Fitting a nanobody to an acyl carrier protein

How do you hold on to a surface that is oily in one place and charged right beside it? Our target, the acyl carrier protein from Lysinibacillus, presents a largely helical site where hydrocarbon side chains lie close to acidic glutamates. We only compute the structures and binding effects here; none is measured.

The target's sequence: MDNNIYEKILNILQEIRPDINFTSSEGLISNEILDSFDVITIISLIMEEFLIKIDVDDITPEYFDSVTNIVTLVQKNINHG

The starting nanobody: QVQLQESGGGLVQPGGSLRLSCAASGSIFSNDVVGWYRQAPGKQREPVAISLGEVITAYAEPVKGRFTISRDNAQNKVYLQMNSLKPEDTAVYYCWLLNARTGRESWGQGTQVTVSS

Co-folded model of the target and the binder:
């Protein structure tokens, strides 16, 4: 996992939800830690931070269920750019 | 900084409808999020509806199917169509914008919606 991408994503998450310790949290969607408003805000900041577009079909609970999965989604879209 | 100004609030009977409007003082960029929050007396401000572009939207569960967020791209305006209003919808409604480049939020002054017989 690219530590630079991971750290940038972690910073985005902490800005949106400073009440959550994302380094120790799992099941962000499946345990209802993040809601739909959080997810849309995360997508907005990620697309701008990494200068990528995220296909609406890739906006799935599975991709947003962990920091690692969010990193995977970002890496997928950087490599296609 | 973008300034936001709401209009369209008022007093309405249960089951009625209102359309809120929000005018932005400048451009809303493609990755920016726009939306509506509300704050009822004695409660914390809560999100109601947000939009990223025209397609990606989220709604608070109590308003799903009754409220619709939309945007007029030519005029940099955001709307909230509120149908089947209930007394529980009584609140000050705030227009909100998240600038994706800076992470800065902008808030309107709020418009009062009162649903009462």
């Amino acid at each position: 996992m690219d530590n630079n991408i991971y750290e940038k994503i972690l910073n985005i998450l902490q800005e949106i939800r400073p009440d959550i310790n994302f380094t120790s949290s799992e099941g962000l969607i499946s345990n209802e830690i993040l809601d739909s408003f959080d997810v849309i805000t995360i997508i907005s900041l990620i697309m701008e931070e990494f200068l990528i577009k995220i296909d609406v079909d890739d906006i799935t609970p599975e991709y947003f269920d962990s920091v690692t999965n969010i990193v995977t989604l970002v890496q997928k879209n950087i490599n296609h750019g | 900084q973008v300034q936001l100004q709401e209009s369209g609030g008022g007093l309405v009977q249960p089951g009625g409808s209102l359309r809120l409007s929000c005018a932005a003082s400048g451009s809303i960029f493609s990755n920016d999020v726009v939306g509506w929050y509300r704050q009822a007396p004695g409660k914390q401000r809560e999100p109601v509806a947000i939009s990223l572009g025209e397609v990606i939207t989220a709604y608070a569960e109590p308003v799903k199917g009754r409220f619709t967020i939309s945007r007029d791209n030519a005029q940099n305006k955001v709307y909230l169509q509120m149908n089947s209003l209930k007394p529980e919808d009584t609140a000050v409604y705030y227009c909100w914008l998240l600038n994706a480049r800076t992470g800065r939020e902008s808030w309107g002054q709020g418009t009062q919606v009162t649903v009462s017989s």

Numbering runs sequentially along each chain, with no antibody scheme. At the outset, the binder's CDR2 lies across a hydrophobic patch around target F37 and I40, while CDR1 and CDR3 reach target E48. Every mutation is in the binder, and each variant is built on the best design so far.

1. I50D yields a binder predicted to grip the target more firmly than the starting design. The aspartate in CDR2 rests against target F37 and I40, as the isoleucine did, and binder A58 gains contact with I40. A charge beside hydrocarbon is usually costly, so these contacts hardly explain the gain. We carry D50 forward.

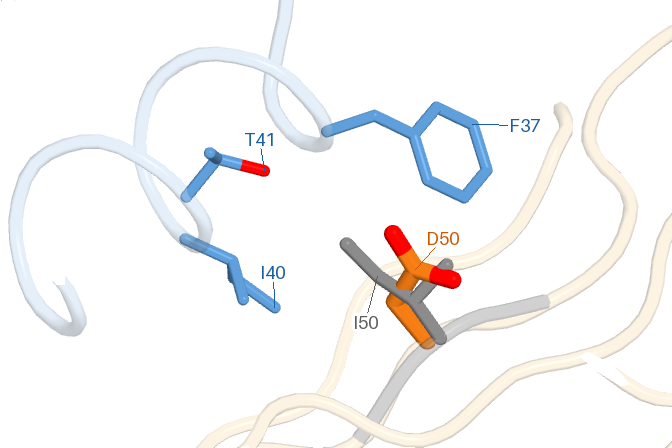
I50D near target F37, I40 and T41, with the old side chain gray, the new one orange and target residues blue. Throughout, dashed lines are the polar contacts of just the one model drawn; the text goes by what most predictions agree on, which may be fewer bonds.

2. With I56T, the binder is expected to bind far less readily. The CDR2 isoleucine packs against target I40 and I59, and with threonine we get no reliable model of the complex. A smaller, polar side chain probably covers that hydrophobic spot poorly. We keep I56.

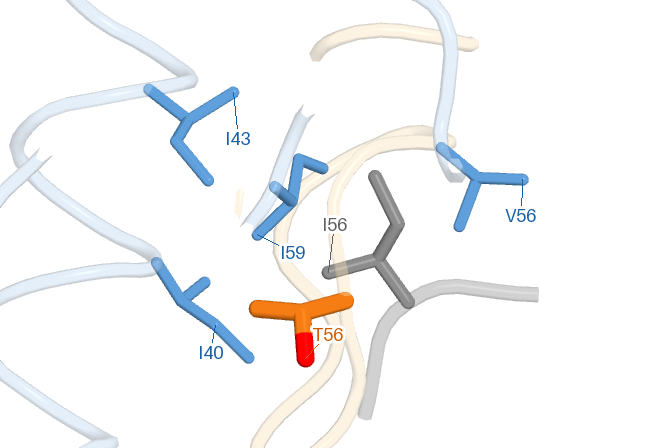
I56T laid onto the earlier design's pose, near target I40, I43, V56 and I59.

3. If V33L is tested, it should come out far behind the best design so far. Valine in CDR1 touches target I40, but the leucine variant finds no convincing placement. The contacts do not tell us why so modest a change costs so much, and we set it aside.

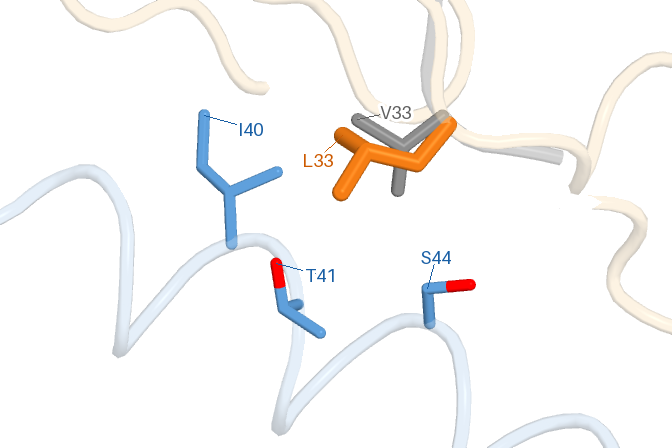
V33L laid onto the earlier design's pose, near target I40, T41 and S44.

4. V33L+Y59L+G103R gives a firmer predicted grip. L33 reaches beyond target I40 to T41 and S44, while binder position 59 still only grazes target S36 and F37. In CDR3, where glycine made no lasting contact, R103 forms salt bridges with target E15 and E49 and leans on L45. Binder N31 adds packing against E48, and binder L98 loosens from L45. Since V33L alone fares badly, it seems to need one or both companions. Pairing arginine with acids is an attractive explanation, but no variant isolates it. We keep all three mutations.

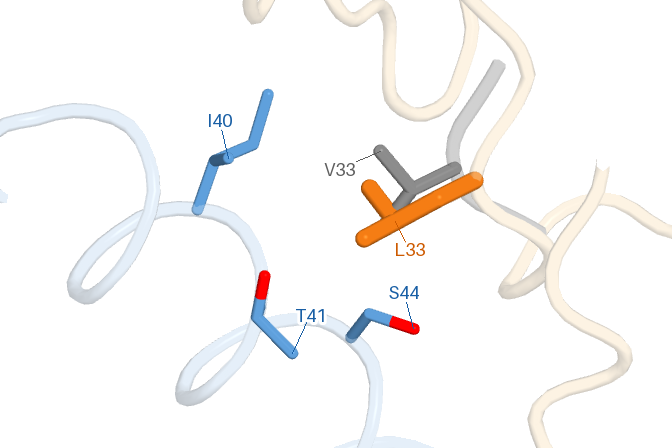
V33L with target I40, T41 and S44.

5. Make L52F+A58T+L98G, and the modelled binder engages much less readily, with no dependable pose. Binder L52 had nestled among target I40, I43, S44 and M47, and A58 against S36, F37 and I40; L98 only brushed the target. Larger side chains may crowd the two CDR2 positions, or glycine may loosen CDR3. We discard the set.

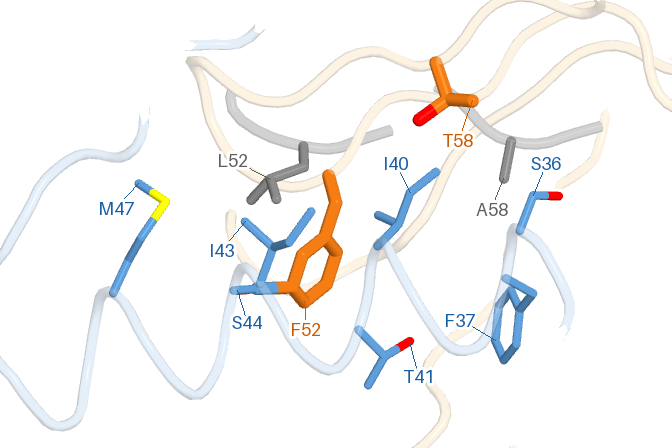
L52F and A58T with target S36, F37, I40, T41, I43, S44 and M47.

6. S51N+L98M+R103P should finish well behind the best design so far. Binder S51 and L98 hardly meet the target, whereas R103 supplies the salt bridges to target E15 and E49. Proline cannot make those, and it constrains the backbone. That makes it a suspect, though we have three mutations and no trustworthy structure. None is kept.

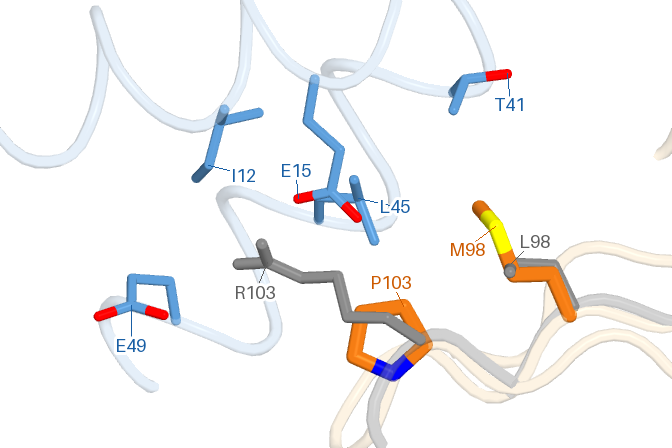
R103P and L98M laid onto the earlier design's pose, near target I12, E15, T41, L45 and E49.

7. L33V+A100S+R103G produces a much weaker predicted hold. Valine retreats to target I40 alone, and glycine gives up E15, E49 and L45. Serine still touches target E48, but binder N31 stops packing there. The two reversions plausibly account for the drop, although serine may share the blame. We stay with L33, A100 and R103.

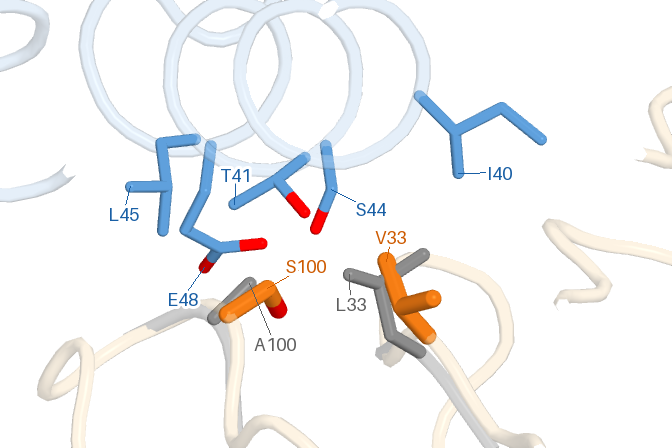
L33V and A100S with target I40, T41, S44, L45 and E48.

8. With A58W, we expect the binder to attach far less readily. Alanine's methyl group fits against target S36, F37 and I40, and the tryptophan variant has no credible docked arrangement. Presumably there is too little room for its rings, however hydrophobic they are. Alanine stays.

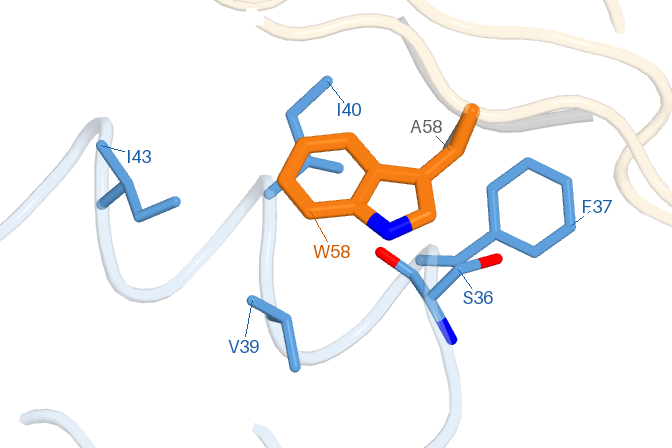
A58W laid onto the earlier design's pose, near target S36, F37, V39, I40 and I43.

9. L52V should come out roughly level with the best design so far. Valine keeps target I40 and S44 but loses I43 and M47, and binder L33 slips off S44. Meanwhile binder I56 picks up target I43, and binder V55 meets target V56. The neighbors appear to compensate for the shorter side chain. With no clear gain, we retain leucine.

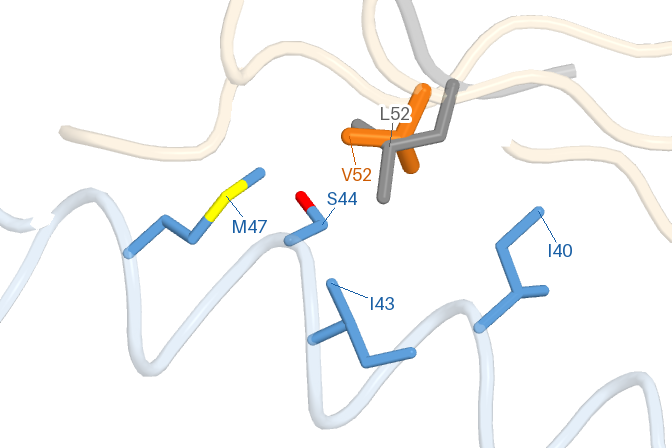
L52V with target I40, I43, S44 and M47.

10. L33F+L52T+I56L yields a binder predicted to grip far less firmly, and its placement is uncertain. All three original side chains touch target I40. Adding a ring, introducing a hydroxyl and moving a branch could each disturb that shared packing, and we cannot separate their effects. We drop all three.

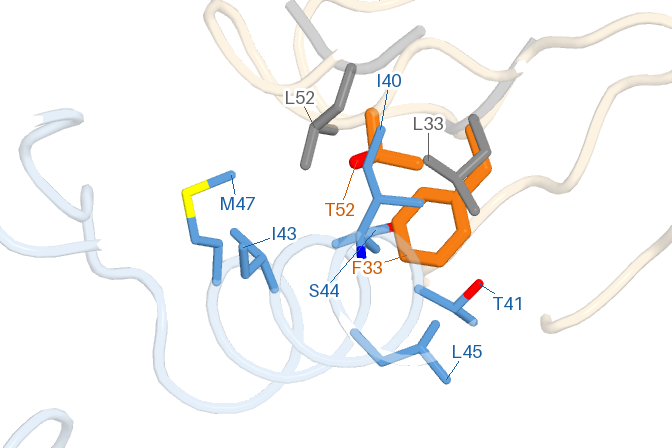
L33F and L52T laid onto the earlier design's pose, near target I40, T41, I43, S44, L45 and M47.

11. Introduce L33Y, and computed binding falls sharply. Leucine lies against target I40, T41 and S44; with tyrosine, no pose is convincing. A rigid ring is probably too large for this stretch of helix, which would also fit the previous variant's phenylalanine. We keep leucine.

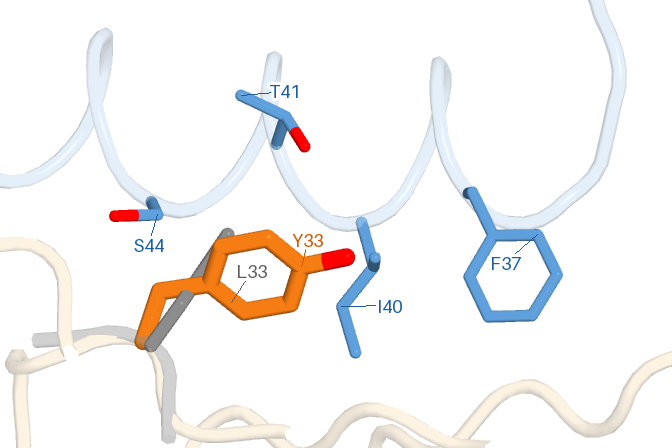
L33Y laid onto the earlier design's pose, near target F37, I40, T41 and S44.

12. If we test L33I, it should about match the best design so far. Isoleucine covers target I40, T41 and S44 just as leucine does. In this background, size and aliphatic character seem to matter more than where the chain branches. L33 remains.

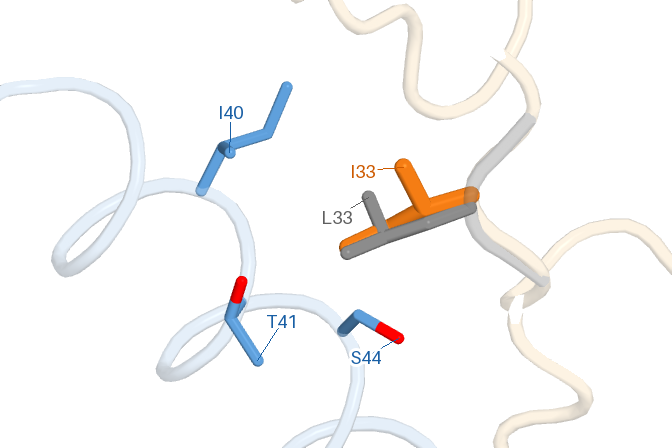
L33I with target I40, T41 and S44.

13. L52H gives a far looser predicted grip, with no settled position on the target. A polar ring replaces the leucine that sat among target I40, I43, S44 and M47. Because valine is tolerated, I suspect histidine's polarity or shape matters more than the loss of leucine's reach. We leave it behind.

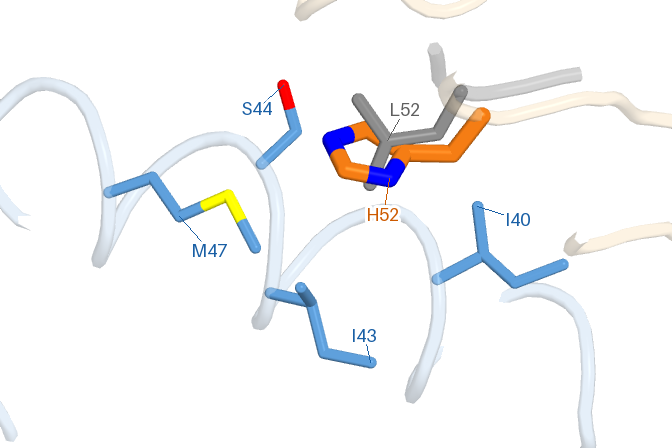
L52H with target I40, I43, S44 and M47.

14. With D50I, the binder is expected to bind more readily. Both residues touch target F37 and I40, and hydrocarbon is the more natural partner for them. Yet this undoes our first mutation, which was also an improvement. The preference may depend on the three mutations adopted in between, though the contacts do not show how. We carry I50 forward.

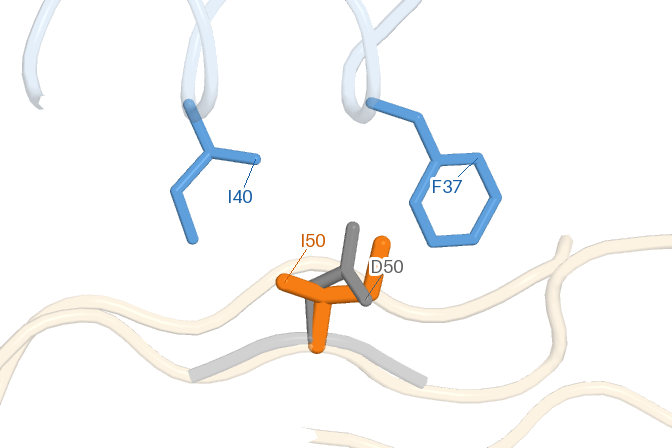
D50I with target F37 and I40.

15. A100G should land far behind the best design so far. Alanine in CDR3 packs against target E48, while glycine merely skims S44, L45 and E48. Removing the methyl group likely costs a snug contact and may make the loop floppier. We hold on to alanine.

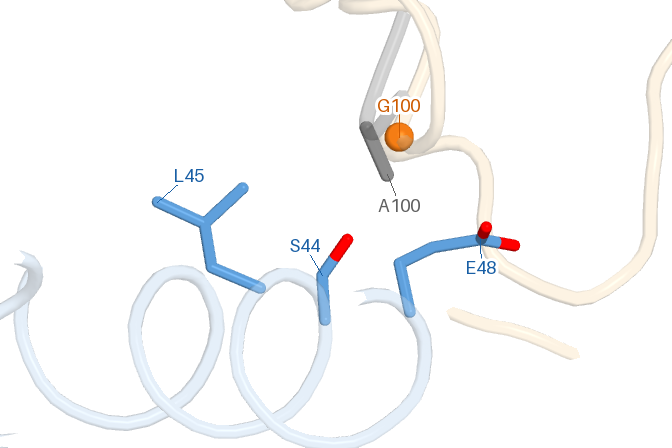
A100G with target S44, L45 and E48.

16. N31Y yields a binder predicted to hold on much less firmly. This CDR1 position keeps its backbone hydrogen bond to target S44 and its packing on M47 and E48. However, it trades the hydrogen bond to E48 for one to the backbone of target I52. That appears to be a poor exchange, so asparagine stays.

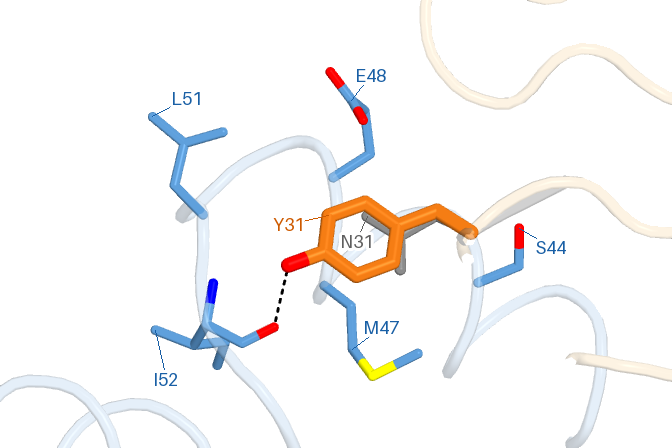
N31Y with target S44, M47, E48, L51 and I52.

17. With N31G+L52I+T57W, modelled binding is much poorer and no reliable complex emerges. Glycine removes the side chain that meets target M47 and E48, isoleucine reshapes the packing around I43, and tryptophan adds bulk where threonine scarcely touched I40. Any of these could contribute, and we adopt none.

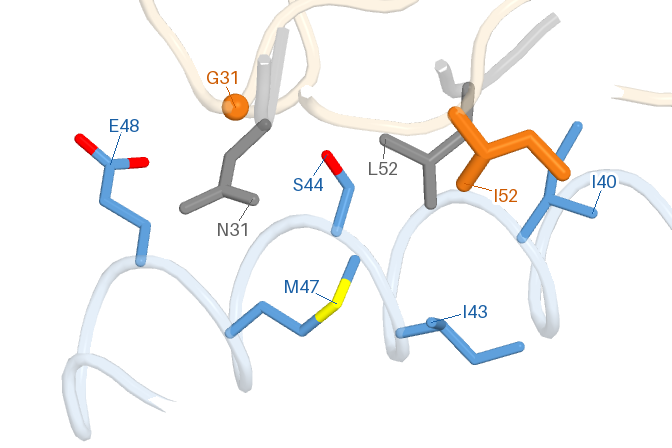
L52I and N31G with target I40, I43, S44, M47 and E48.

The best design overall is variant 14, which differs from the start by V33L+Y59L+G103R. It is predicted to bind far better than the starting nanobody, and its interface is modelled with confidence.

Its sequence: QVQLQESGGGLVQPGGSLRLSCAASGSIFSNDLVGWYRQAPGKQREPVAISLGEVITALAEPVKGRFTISRDNAQNKVYLQMNSLKPEDTAVYYCWLLNARTRRESWGQGTQVTVSS

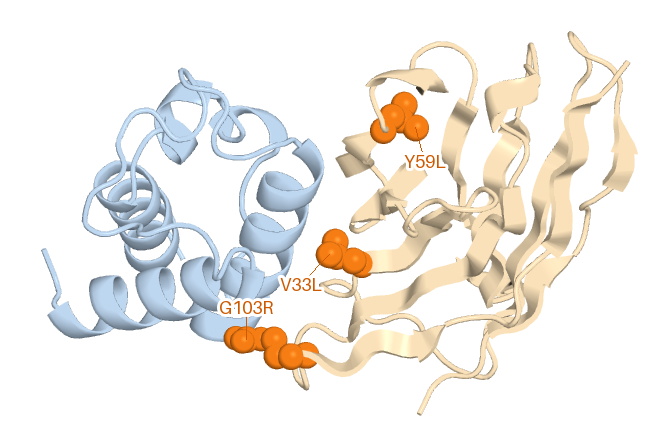
The final complex, with the target pale blue, the binder pale orange and side chains that differ from the start as orange spheres.

So what does this target want? Around its F37 and I40, the predictions favor compact aliphatic side chains on the binder: leucine or isoleucine at 33, leucine or valine at 52, isoleucine at 56 and a small alanine at 58. Isoleucine is preferred at 50 in the final background, though aspartate is preferred in the starting one.

Toward the acidic edge, they favor binder N31 hydrogen bonding to target S44 and E48, binder A100 and R101 packed against E48, and binder R103 reaching target E15 and E49, although that arginine's contribution is never tested alone. They argue against bulky rings at binder positions 31, 33 and 58, histidine at 52, threonine at 56 and glycine at 100. Above all, they favor judging each side chain together with its neighbors.